Interviewer: A phenylalanine juts from a helix of our target, a KTSC domain-containing protein from Gimesia, and two helices of a 67-residue minibinder close around it.

The target is: MRFRVFRAFSRLFSRKRDIVNYLSVADGIDFQLRDGTVTPGFRWPDVTRIETYKIDLMVYDEVALRFSTSTGRYEILEGHAAFQDCFAELEQQFGLSPEWYFQVMEQAFETNHRVLYQKAGVGSN

The starting binder is: QRLERRYRGLPPAERERALLLERLRKGVLANLEKMLKRARLPAQREKVMAIRRFFKRLADRVFAQFQ

Structure prediction before any mutation:
Amino acid sequence: MRFRVFRAFSRLFSRKRDIVNYLSVADGIDFQLRDGTVTPGFRWPDVTRIETYKIDLMVYDEVALRFSTSTGRYEILEGHAAFQDCFAELEQQFGLSPEWYFQVMEQAFETNHRVLYQKAGVGSN
Amino acid sequence: QRLERRYRGLPPAERERALLLERLRKGVLANLEKMLKRARLPAQREKVMAIRRFFKRLADRVFAQFQ
């Protein structure tokens, strides 16, 4: 039992690294894996923390949204399919206006890390 | 000055927010132009231009709330 649970847990972490895209669905985000399959991802009620920052790609910056959930932390990049759909969801689900994007983009080539949402009474991890 | 007059009819807190967003918009657009000057490869330029198009569209929607 314990060994089999450990192997399943290890495979889950490996599957997280296999995610190549994020897809917007009615109540959350689904994962597109490297092999092309689409699996259930995370749902908005399960989100406990949202962060934004820039990733320095040397020539240009790319904005990231990092969602902390009960199953892990997921980073949606500006180039992912779901990224632009997240703006409406952040406003509808979390009351976050899109001004956060102006703020994170203000200084080029700076991380500009910000916590956009933290569920009350939940740890900061 | 000119921007302050544009938002003169708004409540003080809303006017302050609009003026802040005007400064942020100007800064973001200036930084996107810096990225375009550094982008030498066509794919890099297309990426930065796509980001600029998205930001301009987003900014238009944000500033519509002050009309």
């Amino acid at each position: 039992m314990r060994f089999r649970v450990f192997r399943a847990f290890s495979r889950l972490f490996s599957r997280k690294r296999d995610i190549v895209n994020y897809l917007s669905v009615a109540d959350g985000i689904d994962f597109q894996l490297r092999d092309g399959t689409v699996t259930p991802g995370f749902r908005w009620p399960d989100v406990t923390r949202i962060e934004t920052y820039k990733i320095d790609l040397m020539v240009y910056d790319e904005v990231a949204l990092r969602f902390s959930t009960s199953t892990g932390r997921y980073e949606i990049l500006e180039g992912h399919a779901a990224f632009q759909d997240c703006f409406a969801e952040l406003e509808q689900q979390f009351g976050l206006s899109p001004e956060w994007y102006f703020q994170v983009m203000e200084q080029a080539f700076e991380t500009n890390h910000r916590v956009l949402y933290q569920k009350a009474g939940v740890g900061s991890n | 000055q000119r921007l302050e007059r544009r938002y003169r009819g708004l409540p003080p807190a809303e006017r302050e927010r609009a003026l802040l967003l005007e400064r942020l918009r100007k800064g973001v657009l200036a930084n996107l132009e810096k990225m375009l000057k550094r982008a030498r490869l066509p794919a890099q330029r297309e990426k930065v231009m796509a980001i600029r198009r998205f930001f301009k569209r987003l900014a238009d929607r944000v500033f519509a709330q002050f009309q």

How do they meet?

Designer: That residue is target Phe102, surrounded by mostly hydrophobic side chains from binder helices 2 and 3. Target Tyr60 offers another aromatic surface on a loop, and glutamates line the site. These structures and all the binding outcomes are computed predictions, not measurements.

Interviewer: With V48F, F55R and F63W in helix 3, is the binder predicted to become less sticky?

Designer: Yes, far less sticky in the model. Binder Phe55 lies against target Tyr101 and Phe102, whereas arginine makes polar bonds to target Glu78, Tyr101 and the Asp61 backbone. Binder Phe48 still meets target Tyr60, Trp63 has no lasting contact, and the pose shifts. Polar bonds may be poor compensation for aromatic packing, but no swap is isolated.

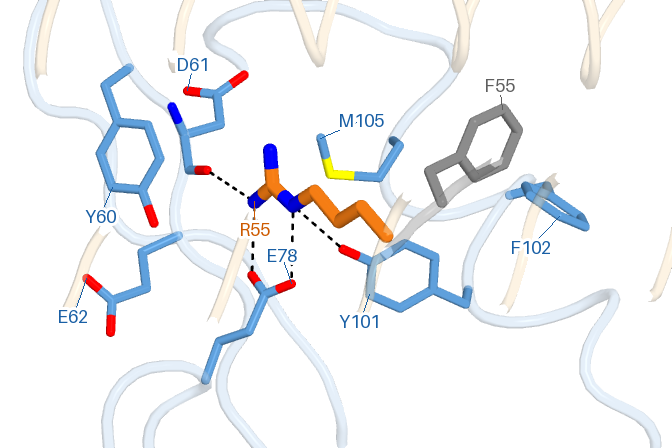
F55R is shown with the old side chain gray, the new one orange, and target residues, including Glu78, Tyr101 and Phe102, blue. These views use one predicted model apiece and draw its polar contacts as dashes; a bond that most other predictions lack is treated as absent in the text.

Interviewer: Would R17M, F54M and F63R tighten or loosen the modelled grip?

Designer: Loosen it greatly, by prediction. They remove a salt bridge to target Glu99 and the rings that meet target Phe87 and Phe102. The variant has no reliable pose, so its new contacts are unknown.

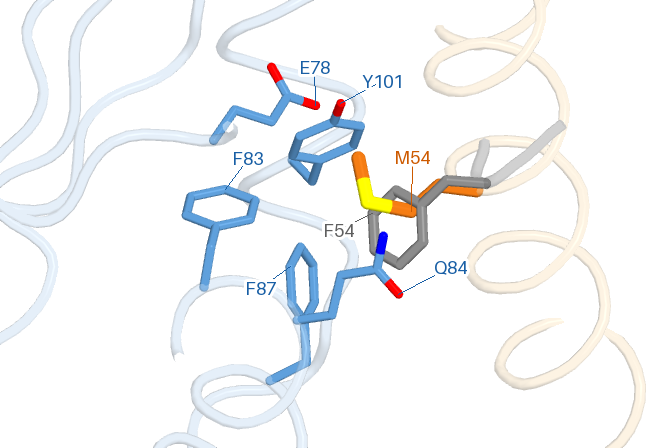
F54M is laid onto the earlier pose beside target Gln84, Phe87 and Tyr101.

Interviewer: Does F54L alone compromise predicted recognition?

Designer: Yes, computed recognition suffers. Binder Phe54, in helix 3, rests against target Gln84, Phe87 and Tyr101. Leucine picks up target Glu78 and Phe83 but loses Tyr101. A broad ring probably suits this aromatic patch better.

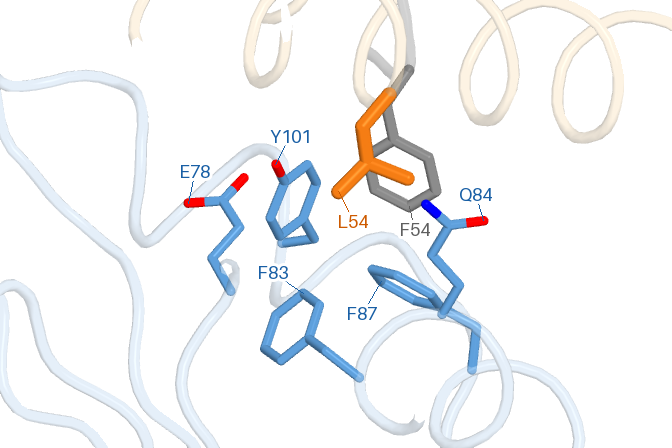
F54L appears among target Glu78, Phe83, Gln84, Phe87 and Tyr101.

Interviewer: Is R38Y, in helix 2, expected to gain affinity?

Designer: No, it reduces predicted affinity. Arginine and tyrosine both lean on target Phe109, so the contacts don't explain the drop.

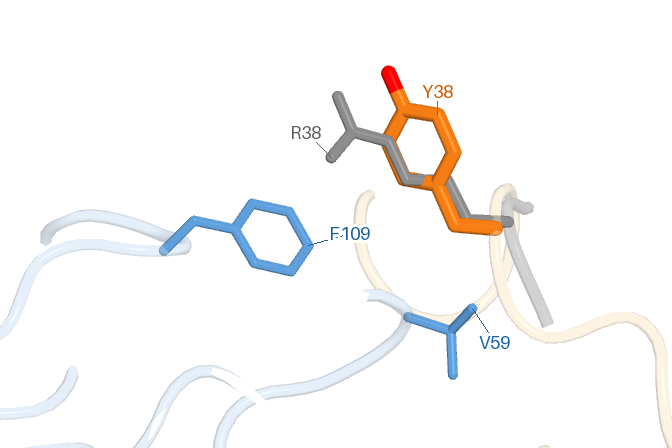
R38Y is shown beside target Val59 and Phe109.

Interviewer: With N31T, I51T and A59I, is modelled binding tighter or looser?

Designer: Neither; it is predicted to bind about as well. Binder Thr31 keeps asparagine's hydrogen bond to the target backbone at Glu106 and adds bonds at Met105 and Ala108. Thr51 only grazes target Glu78, where isoleucine packs, and position 59 stays against target Phe102. Gains and losses may cancel. The starting design remains the baseline.

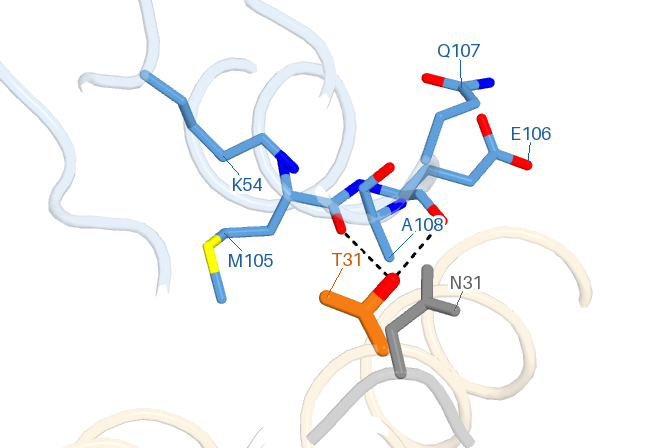
N31T appears alongside target Met105, Glu106 and Ala108.

Interviewer: Does V48I, in helix 3, make the binder less sticky in the model?

Designer: No, it is predicted to be stickier, and becomes the baseline. Valine and isoleucine both touch target Tyr60, and binder Ile51 now reaches that ring too, although binder Arg25 and Val28 slip off target Phe102. The extra carbon plausibly improves the fit against the tyrosine.

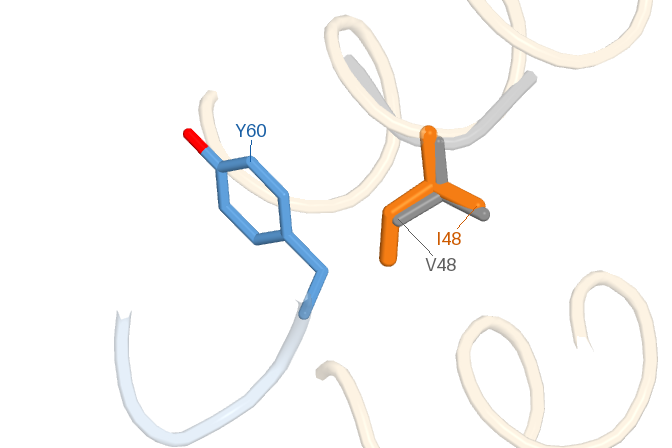
V48I is shown with target Tyr60.

Interviewer: Would V28I, in helix 2, tighten or loosen the predicted grip?

Designer: Tighten it, the model says, so this swap carries forward too. In the baseline, binder Val28 reaches only target Met105, while isoleucine spans Met105 and Phe102. Covering both hydrophobic side chains is the likely benefit.

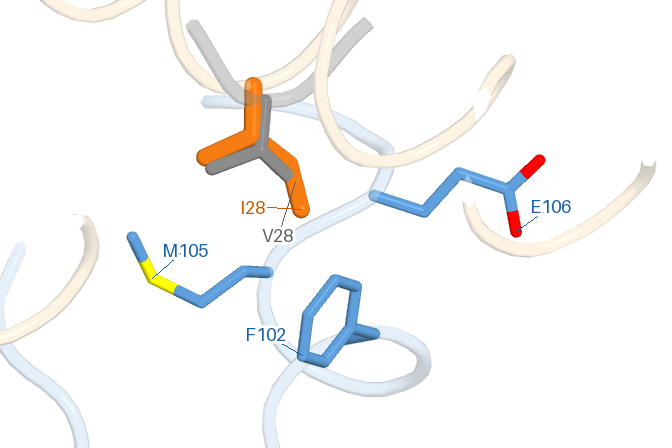
V28I appears beside target Phe102, Met105 and Glu106.

Interviewer: Does K47R, in helix 3, compromise modelled recognition?

Designer: No, predicted recognition is about the same, and the baseline stands. Arginine keeps lysine's contact with target Tyr60 and adds a salt bridge to target Glu62. Such bridges often yield little, since water competes for both charges.

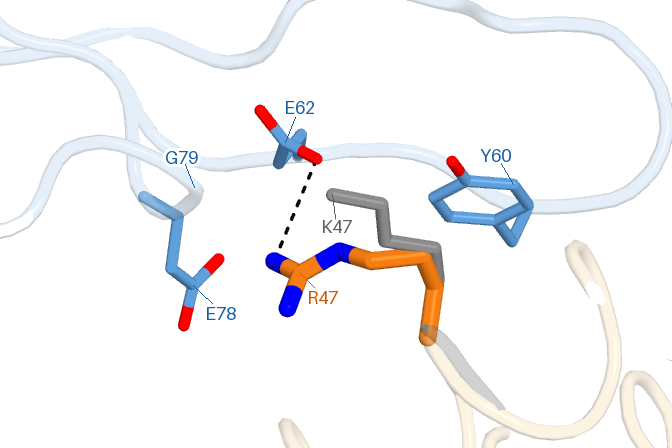
K47R is shown near target Tyr60, Glu62 and Glu78.

Interviewer: Is L24A, in helix 2, a predicted gain in affinity?

Designer: No, computed affinity is essentially unchanged, so the baseline stays. Binder Leu24 touches target Phe102 and Glu106, and alanine keeps only Glu106. New contacts, from binder Ile28 to target Glu106 and binder Gln44 to target Tyr60, may compensate.

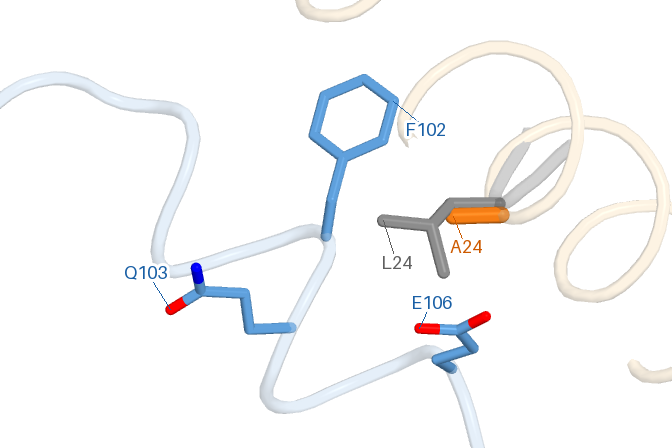
L24A appears with target Phe102, Gln103 and Glu106.

Interviewer: Is the I51V variant expected to bind more tightly or more loosely than the baseline?

Designer: Far more loosely, by prediction. Binder Ile51, in helix 3, presses against target Glu78, which the shorter valine hardly reaches. Even glutamate has a nonpolar stem to pack against, and reach seems to matter here. Threonine also falls short without an overall penalty, but its companion swaps may mask the cost.

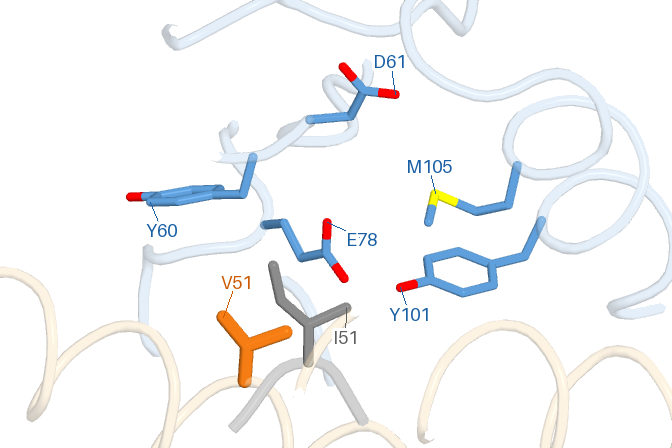
I51V is shown among target Tyr60, Glu78, Tyr101 and Met105.

Interviewer: Do L24A, G27A and K47R together disrupt the modelled association?

Designer: No, predicted association improves, and all three enter the baseline. Binder Ala24 retains target Phe102 and Glu106, and Ala27 brushes Glu106 where glycine has no steady contact. Arg47 adds the bridge to target Glu62 and a hydrogen bond to the target's Glu78 backbone. Alanine may steady helix 2 better than glycine. Since the other swaps are neutral separately, G27A is a tempting explanation, but the combination could be what counts.

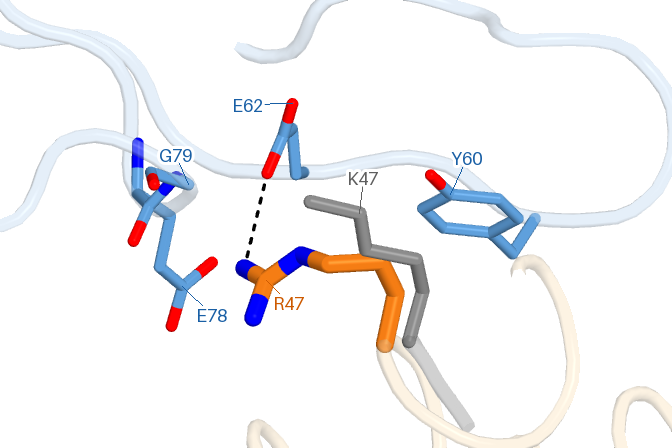
K47R appears beside target Tyr60, Glu62, Glu78 and Gly79.

Interviewer: With L21H, in helix 2, does predicted stickiness fall?

Designer: Yes, the modelled binder is less sticky. Histidine meets target Glu99 and Phe102 just as leucine does, but its polar ring is probably a poorer partner for phenylalanine. Binder Gln65 also loses its hydrogen bond to target Glu99.

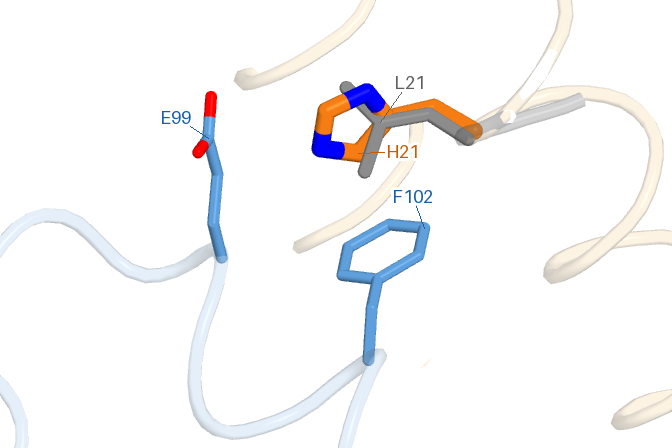
L21H is shown with target Glu99 and Phe102.

Interviewer: Would I28E tighten or loosen the computed grip?

Designer: Loosen it sharply, in the prediction. Binder Ile28 covers target Phe102, Met105 and Glu106. Glutamate keeps only Met105 and brings its negative charge near target Glu78. Lost packing and repulsion probably both contribute.

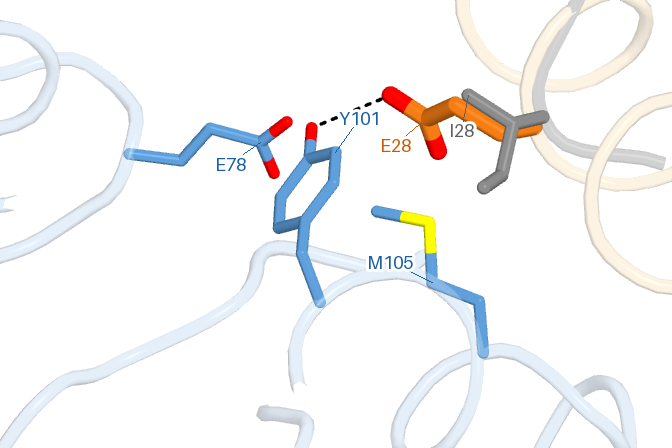
I28E is shown near target Glu78, Tyr101 and Met105, with the old binder laid onto the new pose.

Interviewer: Do M35L, R57N and V62M compromise predicted recognition?

Designer: Yes, modelled recognition suffers badly. Binder Leu35 keeps methionine's partners, target Tyr60 and Phe109, and Met62 extends from target Phe102 to Pro98 and Glu99. Asn57, however, loses arginine's hydrogen bond to target Gln84. That loss may matter, though the blame can't be divided.

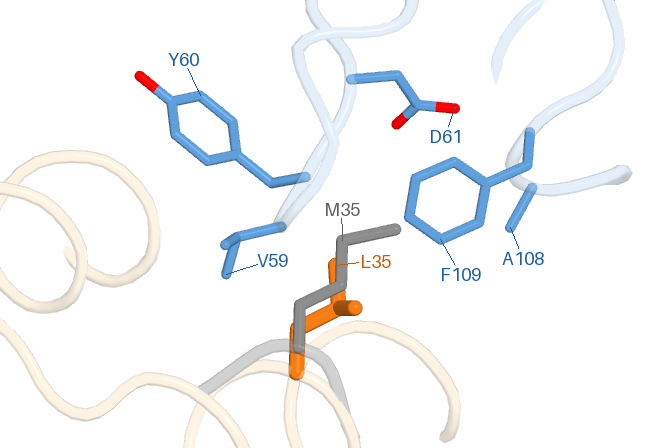
M35L appears among target Tyr60, Asp61, Ala108 and Phe109.

Interviewer: Are L21F, R57M and A59G together expected to gain affinity?

Designer: No, predicted affinity falls steeply. No trustworthy pose emerges to explain it. In the baseline, binder Leu21 and Ala59 touch target Phe102, and Arg57 bonds to target Gln84. Phenylalanine might crowd the site, methionine can't donate that bond, and glycine may weaken helix 3.

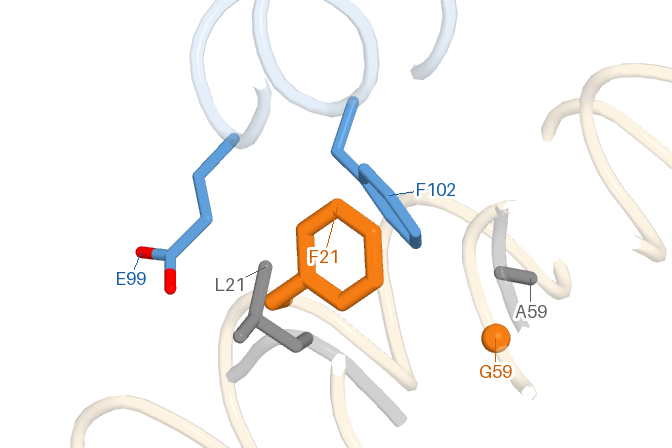
L21F and A59G are laid onto the earlier pose near target Glu99 and Phe102.

Interviewer: With L21Y, R25V and I48M, is computed binding tighter or looser than the baseline's?

Designer: Much looser, the prediction says. Binder Tyr21 retains target Glu99 and Phe102, Val25 settles against Phe102 where arginine only skims it, and Met48 stays on target Tyr60. Yet binder Ala24 loses its contacts and Arg47 its backbone hydrogen bond. The new shapes may disturb the neighbouring fit, with no single swap clearly responsible.

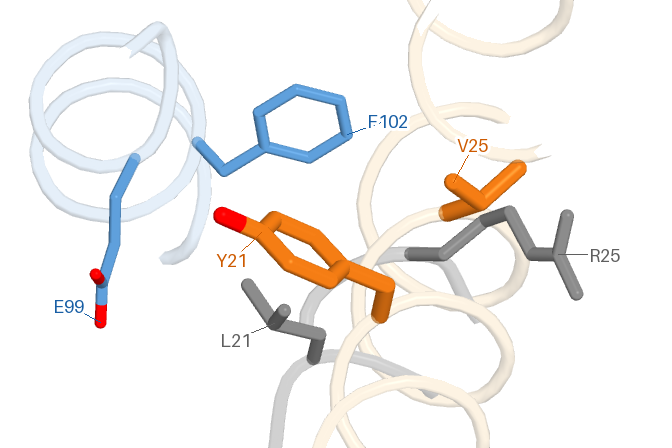
L21Y and R25V are shown beside target Glu99 and Phe102.

Interviewer: Does N31M, in helix 2, disrupt predicted association?

Designer: Yes, severely in the model. Binder Asn31 touches target Ala108 and hydrogen-bonds to the target's Glu106 backbone. Methionine lies against target Met105 and Ala108 without that bond. This spot seems to want a hydrogen-bonding partner, which fits threonine being tolerated in the earlier combination.

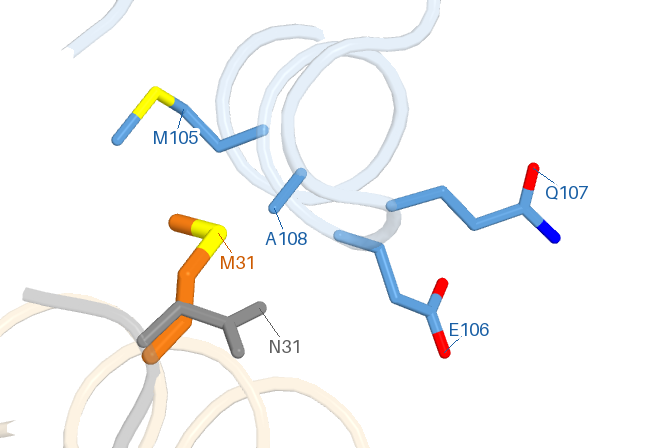
N31M appears alongside target Met105, Glu106 and Ala108.

Interviewer: With F54I, is the binder expected to become less sticky?

Designer: Yes, less sticky by prediction. Isoleucine keeps target Gln84, Phe87 and Tyr101 but loses Phe83, which binder Phe54 reaches in this baseline. Like leucine, it apparently can't span the whole aromatic patch.

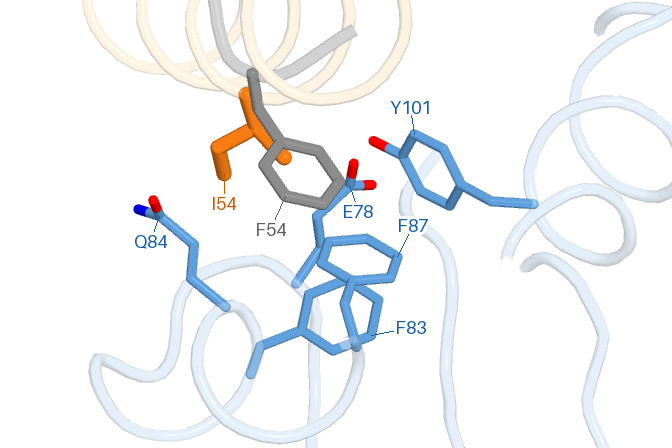
F54I is shown among target Phe83, Gln84, Phe87 and Tyr101.

Interviewer: Which design comes out best overall?

Designer: The one carrying L24A, G27A, V28I, K47R and V48I. It is predicted to bind far better than the start, with a confidently modelled interface.

Its sequence is: QRLERRYRGLPPAERERALLLERARKAILANLEKMLKRARLPAQRERIMAIRRFFKRLADRVFAQFQ

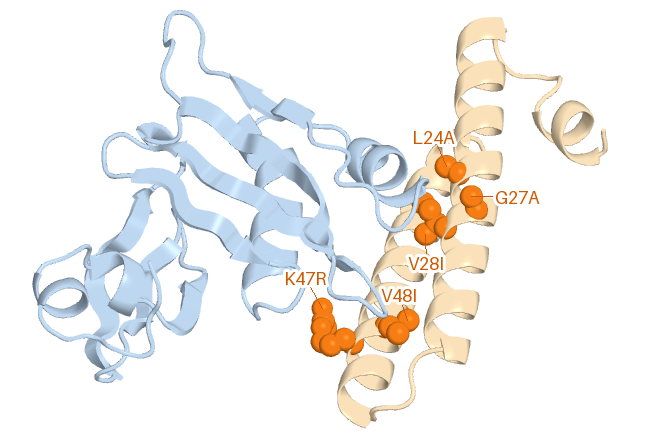
The final complex shows the target in pale blue and the binder in pale orange, with side chains that differ from the start as orange spheres.

Interviewer: What does this target want from a binder?

Designer: The predictions favor closely fitted hydrophobic cover for target Phe102 and Met105, with leucine at binder position 21 and isoleucine at 28. Binder Phe55 and Leu58 pack there too, though neither is varied alone. They favor isoleucine at binder positions 48 and 51, against target Tyr60 and Glu78, and phenylalanine at 54 for the target's Phe83, Phe87 and Tyr101 patch.

Around that core, they favor a hydrogen-bond donor at binder position 31 for the target backbone, and Ala24, Ala27 and Arg47 as a set. Binder Arg57 may be worth keeping for target Gln84, though that evidence comes only from combined swaps. On the binder, they argue against negative charge at 28, histidine at 21, methionine at 31, tyrosine at 38, shortening 51 to valine, and trading the ring at 54 for an aliphatic chain.